# Reshaping a helical minibinder against a Cache domain-containing protein

An aspartate sits on a helix of the target, a Cache domain-containing protein from Pseudomonadota, with positively charged side chains from both helices of a 66-residue minibinder gathered around it. Further acidic residues, nonpolar side chains and nearby loops complete the site.

Target sequence: MKYLIQTTALCLFFAGSAFANEFESELKDLASGKIAEIAASEEVVSAVIAQNGDTASYDQSKIDELDAKWREEADAVDQPMIDEVLEKPLSVYLADTQDASDGLFTEIFVMDAKGLNVGQSDVTSDFWQGDEAKWQETYSVGKGAVHVSELEEDDSTQTLQSQVSVPVFDPASGDVIGAITFGVNVENL

Starting binder: MSEEIRKELKKILEELRELRFELFDLKEEVEANPGEENAEEIVEAIDYAKLIIRRAMEKIFYLLKQ

A model of the two together, with the target as the first chain:
Amino acid sequence: MKYLIQTTALCLFFAGSAFANEFESELKDLASGKIAEIAASEEVVSAVIAQNGDTASYDQSKIDELDAKWREEADAVDQPMIDEVLEKPLSVYLADTQDASDGLFTEIFVMDAKGLNVGQSDVTSDFWQGDEAKWQETYSVGKGAVHVSELEEDDSTQTLQSQVSVPVFDPASGDVIGAITFGVNVENL
Amino acid sequence: MSEEIRKELKKILEELRELRFELFDLKEEVEANPGEENAEEIVEAIDYAKLIIRRAMEKIFYLLKQ
Repeated sequence: MKYLIQTTALCLFFAGSAFANEFESELKDLASGKIAEIAASEEVVSAVIAQNGDTASYDQSKIDELDAKWREEADAVDQPMIDEVLEKPLSVYLADTQDASDGLFTEIFVMDAKGLNVGQSDVTSDFWQGDEAKWQETYSVGKGAVHVSELEEDDSTQTLQSQVSVPVFDPASGDVIGAITFGVNVENL
Repeated sequence: MSEEIRKELKKILEELRELRFELFDLKEEVEANPGEENAEEIVEAIDYAKLIIRRAMEKIFYLLKQ
């Protein structure tokens, strides 16, 4: 817990900032550091490019169908669509990245240009993220974009968490090709 | 679900999380040793075991949300 305590003076003076995530500065530092490094990794970039090729023609009706199927599977014993995603090399990489974080990252998932999950360390509740700030405020914005969610307590993991999202870029073109979200245990910052 | 069973499921989740961490450490050890016999097969088995553990943990998390 280096230097995190030294920012408390700023938190004490802002009644108008009572709505701010008190860890936002630290989370943005993480976004520009380790998170950006993972977002630029070959494993993430190549998987997003490949899926964008597959999903480029999807309309909203197709997306809604897949999202509904995913949500049905999330509550079921038999989960073939979810299994297929979890078995992808990207998902193995994300699970390893989460495990290597010593409890800092509580989940990691990657979204394509349509807001559809490409890979994930843990099962998400939805397949499509395109109607959520985590995707809209990163993919649609591009360079410099970071989305930091409100703090939430996750009862299943007994952690205080915030999600941090950044865009994924194609290094060859500089284009935004997707987005990546990290659940962050703020108690381990 | 009774409070007693809920407590036992949370204990099992912690044990599964610890096993997942042990498997991750072993994977790193195998990958760091280029002379390890059957390294590729061992890593593949570890990745599969970790996936199965994550799947089991997800089912238990689902029950605990009830």

That aspartate is the target's Asp99. Every structure and binding outcome here is computed by a model rather than measured. Each variant carries one or two replacements in the binder and is compared with the parent, the best design up to that point.

## Arg54Gly

Q: What happens when Arg54, on the binder's second helix, becomes glycine?

A: The variant ranks far lower and is dropped. Arg54 forms salt bridges with the target's Asp99 and Asp122, and hydrogen bonds to Gln98 and the backbones of Ala95 and Ser121. Glycine has no side chain to do this and tends to destabilize helices, which may explain why the variant has no reliable docking position.

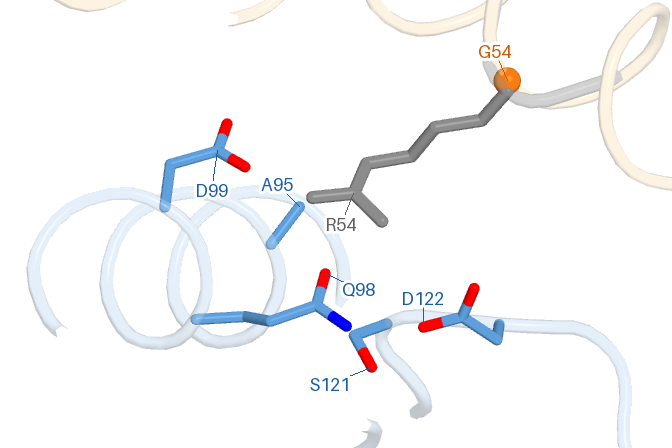
Arg54Gly, laid onto the parent's pose near Gln98, Asp99 and Asp122, with the old side chain gray, the new residue orange and target residues blue. Here and below, any dashes link polar atoms that lie close in one sampled model; the text goes by what most predictions agree on, which may be fewer bonds.

## Glu58Gln and Tyr62His

Q: How do Glu58Gln and Tyr62His, both on the second helix, fare together?

A: The pair is expected to enhance affinity, and both enter the parent. Glu58 holds a negative charge near the target's Asp122, whereas neutral Gln58 rests against Asp122 and Val123, though without the old backbone hydrogen bond to Val123. Tyr62 only grazes the target's Asp75, while His62 hydrogen bonds to it. Less repulsion and the new bond could both help, but this variant cannot separate them.

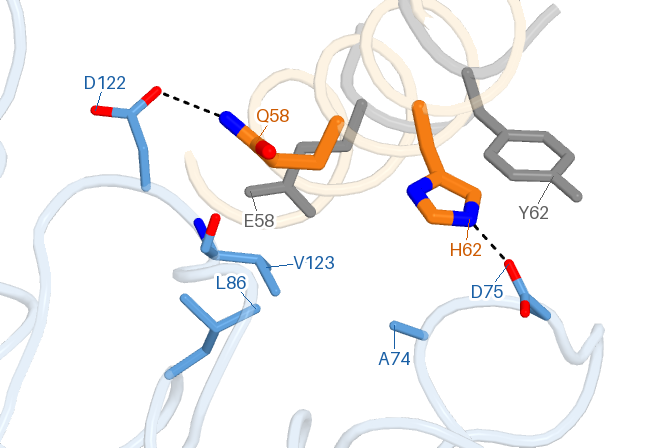
Glu58Gln and Tyr62His beside the target's Asp75, Asp122 and Val123.

## Leu51Ile

Q: Does it matter if Leu51, on the second helix, becomes isoleucine?

A: Leu51Ile ranks better and is carried forward. In the parent, leucine leans on the target's Leu86, while isoleucine lies against Glu87. The side chains are equal in size but branch differently, so a better fit to this helical surface is the likely reason.

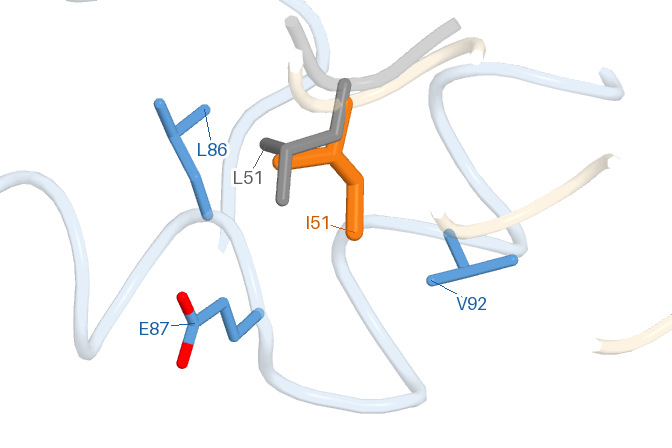
Leu51Ile near the target's Leu86, Glu87 and Val92.

## His62Tyr

Q: What if position 62 alone returns to tyrosine?

A: The reversal is computed to be unfavorable, so His62 stays. Histidine only brushes the target's Asp75 in this parent's model, and tyrosine brushes Ala74 and Thr124. Elsewhere, the binder's Arg54 gains contact with the target's Ser121. The result supports histidine, although such faint contacts do not explain why.

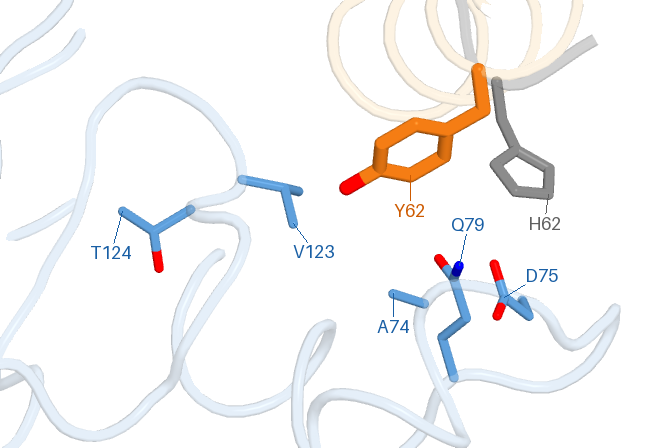
His62Tyr near the target's Ala74, Asp75 and Thr124.

## Arg55His

Q: What does histidine do in place of Arg55 on the second helix?

A: It is expected to reduce affinity sharply, and the parent keeps arginine. Both side chains lie against the target's Asp83 and Leu86, but arginine's salt bridge to Asp83 becomes a hydrogen bond. Histidine is shorter and mostly uncharged at neutral pH, so the missing charge is a plausible cause.

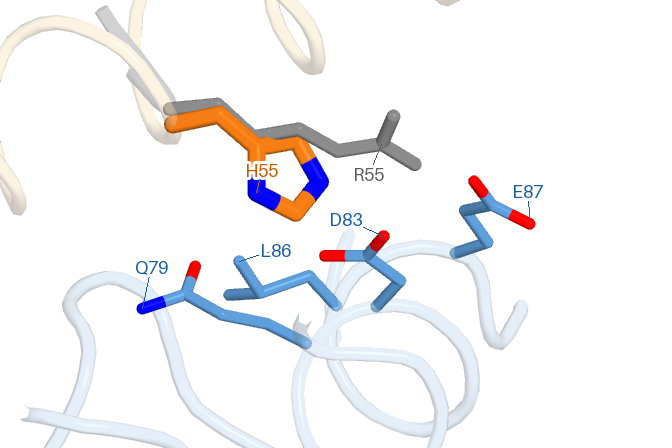
Arg55His facing the target's Asp83 and Leu86.

## Arg20Lys

Q: How does lysine compare with Arg20 on the first helix?

A: Arg20Lys ranks worse and is set aside. Lysine keeps the salt bridge with the target's Asp99 but loses the close packing that arginine adds. Arginine's broad, flat tip seems to offer something beyond charge here.

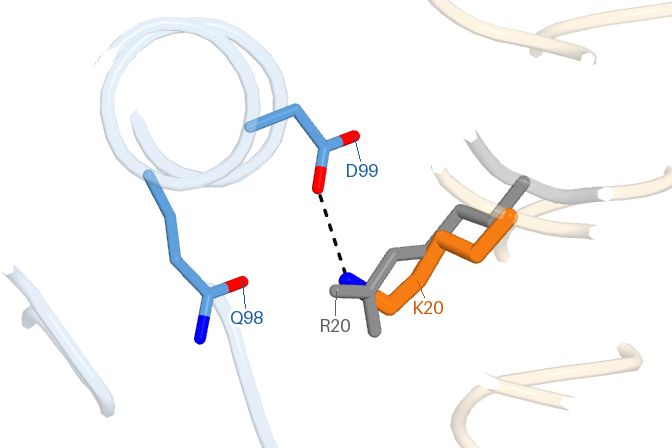
Arg20Lys beside the target's Gln98 and Asp99.

## Asp47Val and His62Tyr

Q: What comes of combining Asp47Val and His62Tyr on the second helix?

A: The combination ranks much lower, and neither replacement is kept. Valine preserves contact with the target's Val92 and removes a negative charge near Asp96, while Tyr62 settles against the target's Asp75. However, the binder's Lys27 no longer packs against Asp96. His62Tyr alone costs less, which suggests that valine adds to the penalty, but Asp47Val is never tested by itself.

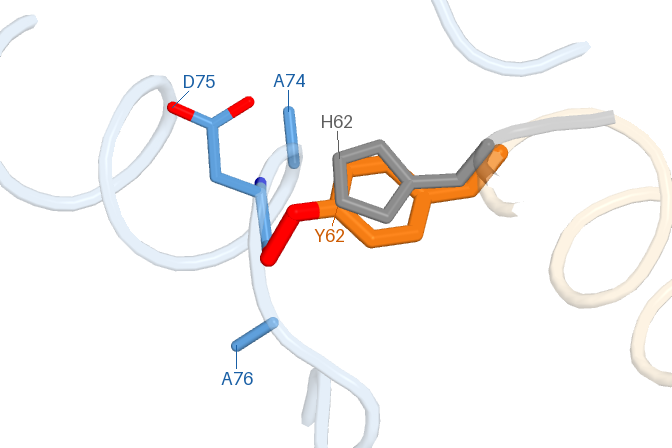
The His62Tyr replacement of this pair, near the target's Ala74, Asp75 and Ala76.

## Gln58Lys

Q: What is the effect of a positive charge at position 58, through Gln58Lys?

A: The model finds it unfavorable, and Gln58 remains. Lysine lies against the target's Val123, as glutamine does, and adds a hydrogen bond to its backbone, but forms no salt bridge with nearby Asp122. The contacts leave the decline unexplained.

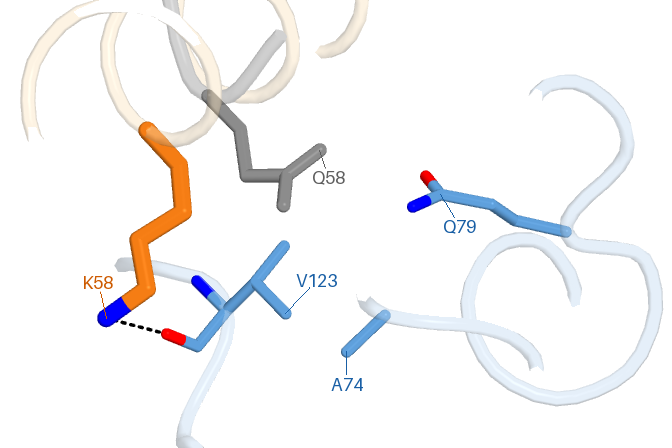
Gln58Lys near the target's Ala74, Gln79 and Val123.

## Phe21Leu

Q: How does the design respond when Phe21, on the first helix, becomes leucine?

A: Affinity is expected to rise, and Leu21 joins the parent. Both residues rest against the target's Asp99, so the contacts show no clear cause. A smaller side chain may sit more comfortably beside this crowded aspartate, and leucine also suits a helix well.

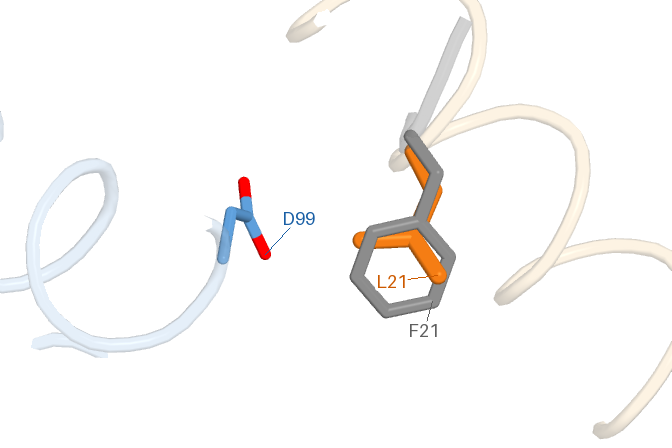
Phe21Leu against the target's Asp99.

## Lys27Gln

Q: What follows from replacing Lys27, on the first helix, with glutamine?

A: The variant ranks far worse and is discarded. Lys27 forms a salt bridge with the target's Asp96, which neutral glutamine cannot do. The model no longer places the binder with confidence, suggesting that this charge pair helps hold it in position.

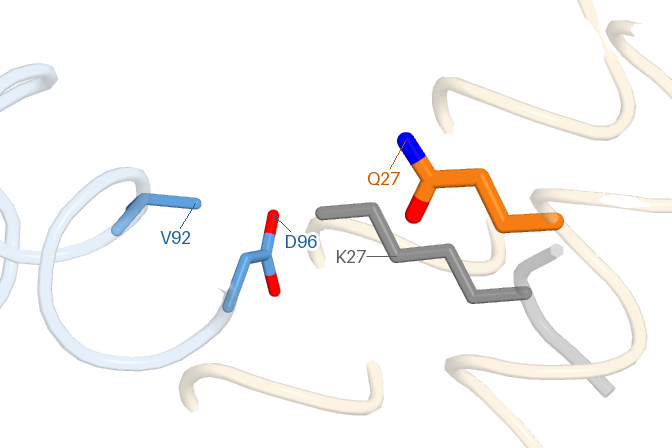
Lys27Gln near the target's Val92 and Asp96.

## Phe24Val

Q: Where does valine in place of Phe24, on the first helix, leave the design?

A: Much lower in the ranking, so Phe24 is retained. Its ring spreads across the target's Asp96, Asp99 and Ala100, covering a turn of helix. Valine is probably too short to span that surface and is a poorer helix former. No dependable binding arrangement emerges.

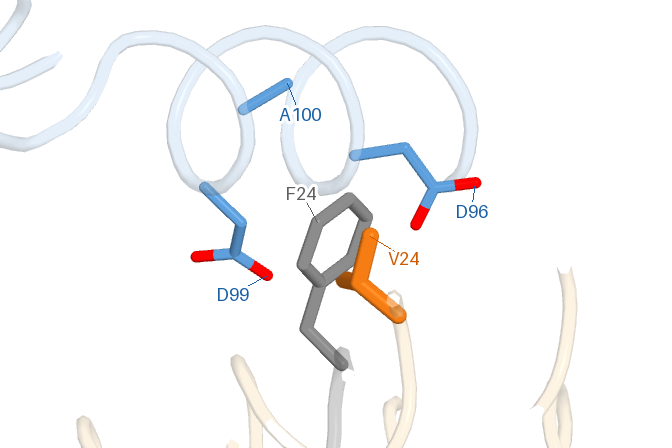
Phe24Val opposite the target's Asp96, Asp99 and Ala100.

## Leu64Glu

Q: What does Leu64Glu do near the end of the second helix?

A: It is expected to reduce affinity and is not adopted. Leu64 nestles against Ser156 in a target loop, which glutamate hardly reaches, and the binder's Phe61 loses contact with the target's Thr157. The target's Asp154 and Asp155 lie just before these residues, so added negative charge may also be unwelcome.

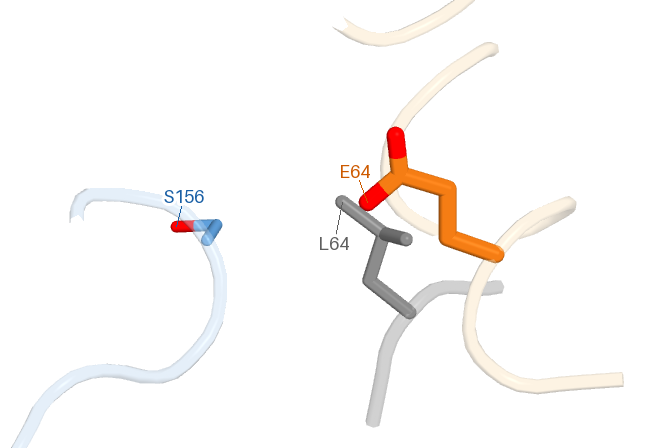
Leu64Glu beside the target's Ser156.

## Leu21Tyr and Arg55Ile

Q: How do Leu21Tyr on the first helix and Arg55Ile on the second perform together?

A: They are computed to be strongly unfavorable, leaving the parent unchanged. Tyr21 still rests on the target's Asp99. Ile55 touches the target's Asp83 but gives up arginine's salt bridge there, its hydrogen bond to Gln79 and its contact with Leu86. The binder's His62 gains contact with the target's Asp75. The lost charge echoes Arg55His, though the tyrosine may share responsibility.

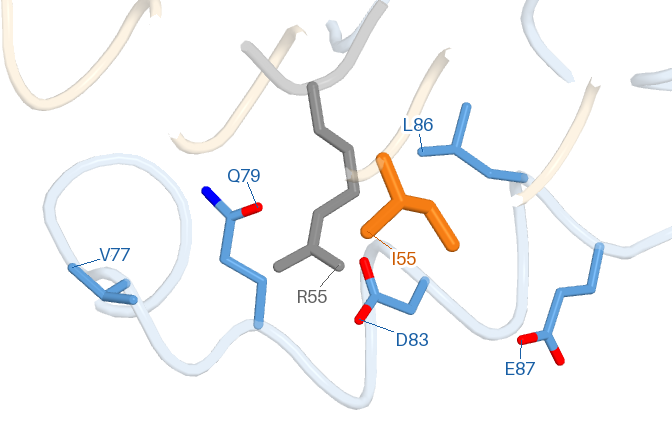
The Arg55Ile replacement of this pair, near the target's Gln79, Asp83 and Leu86.

## Lys27His

Q: And if Lys27 becomes histidine?

A: A large drop in affinity is predicted, so lysine stays. As with glutamine, the binder's placement becomes uncertain. Neither substitute offers lysine's length and dependable charge, which reinforces the inference that the salt bridge to the target's Asp96 matters.

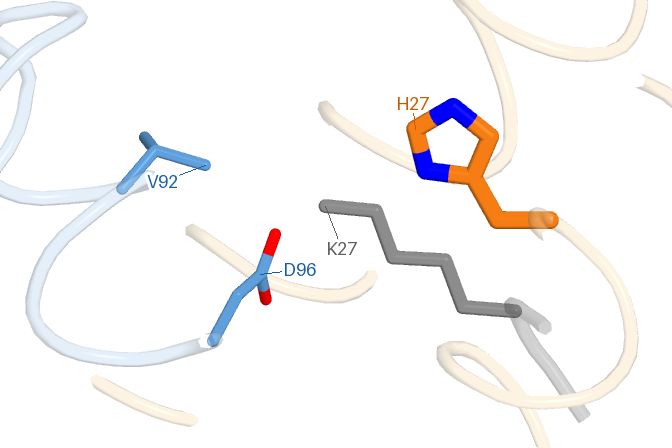
Lys27His near the target's Val92 and Asp96.

## Ile51Leu

Q: What happens when position 51 returns to leucine in the current parent?

A: The variant ranks lower, and Ile51 is kept. Isoleucine here touches the target's Leu86 and Glu87, while leucine reaches only Leu86. Farther along the helix, the binder's Phe61 loses contact with the target's Thr157. Both comparisons at position 51 favor isoleucine, perhaps because it also meets Glu87.

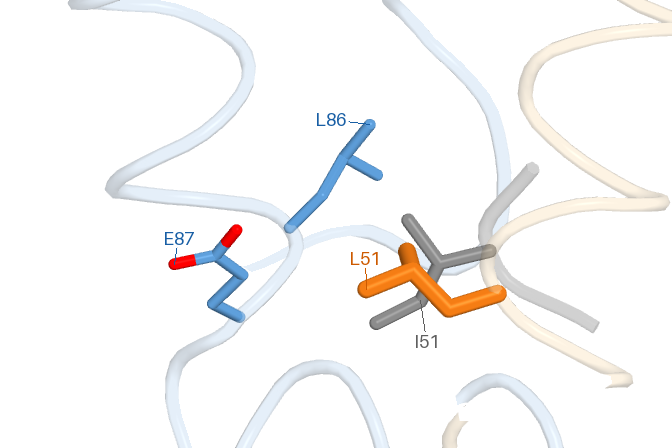
Ile51Leu facing the target's Leu86 and Glu87.

## Lys50Met

Q: How does methionine fare in place of Lys50 on the second helix?

A: Lys50Met ranks far worse and goes no further. Lysine forms salt bridges with the target's Asp96 and Asp99, whereas the methionine variant cannot be docked convincingly. Methionine has a similar length and flexibility, so charge appears to be the missing ingredient.

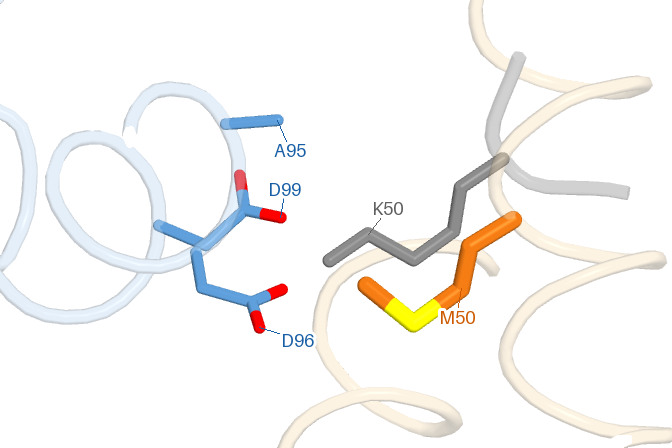
Lys50Met near the target's Ala95, Asp96 and Asp99.

## Arg55Lys

Q: What does lysine do in place of Arg55?

A: Arg55Lys ranks higher and becomes part of the parent. Lysine preserves the salt bridge with the target's Asp83, the hydrogen bond to Gln79 and the contact with Leu86, though it packs less closely on Asp83. Keeping the charge probably sets it apart from histidine and isoleucine. Its advantage over arginine is not evident from the contacts.

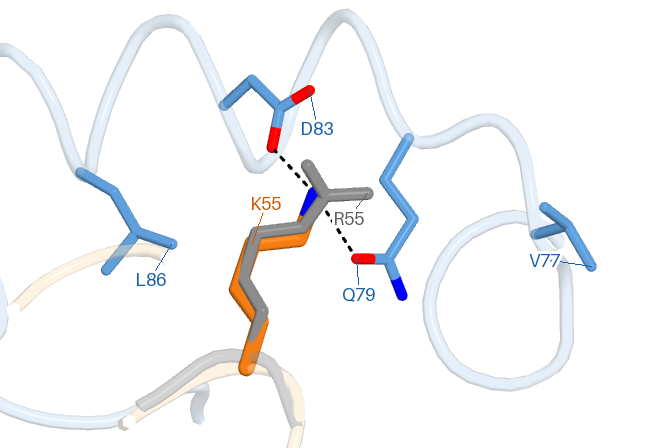
Arg55Lys near the target's Gln79, Asp83 and Leu86.

## The resulting design

The best design carries Phe21Leu, Leu51Ile, Arg55Lys, Glu58Gln and Tyr62His. It ranks far better than the starting binder, and its interface is predicted with confidence.

Final binder: MSEEIRKELKKILEELRELRLELFDLKEEVEANPGEENAEEIVEAIDYAKIIIRKAMQKIFHLLKQ

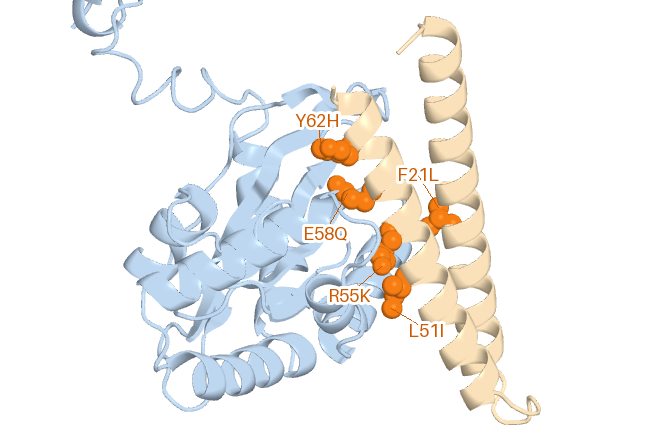
The final complex, with the target pale blue, the binder pale orange and the side chains that differ from the start shown as orange spheres.

## What this target wants from a binder

Above all, the predictions favor long, positively charged side chains facing the target's aspartates. The binder's Lys27 pairs with Asp96, Lys50 with Asp96 and Asp99, Arg54 with Asp99 and Asp122, Arg20 with Asp99, and Lys55 with Asp83. The preferred charged residue depends on the spot: arginine at binder position 20 and lysine at 55.

Around these charges, the predictions favor a broad aromatic ring at binder position 24, leucine at 21, isoleucine at 51 against the target's Leu86 and Glu87, and leucine at 64 against the target's Ser156. Neutral glutamine at 58 and histidine at 62 are also preferred, though glutamine's advantage over glutamate is never isolated.

The models argue most strongly against removing the charge at binder positions 27, 50, 54 or 55, or shrinking Phe24 to valine. They also disfavor glutamate at 64, tyrosine at 62 and lysine at 58. Even on this acidic surface, positive charge appears to help only where it meets a partner.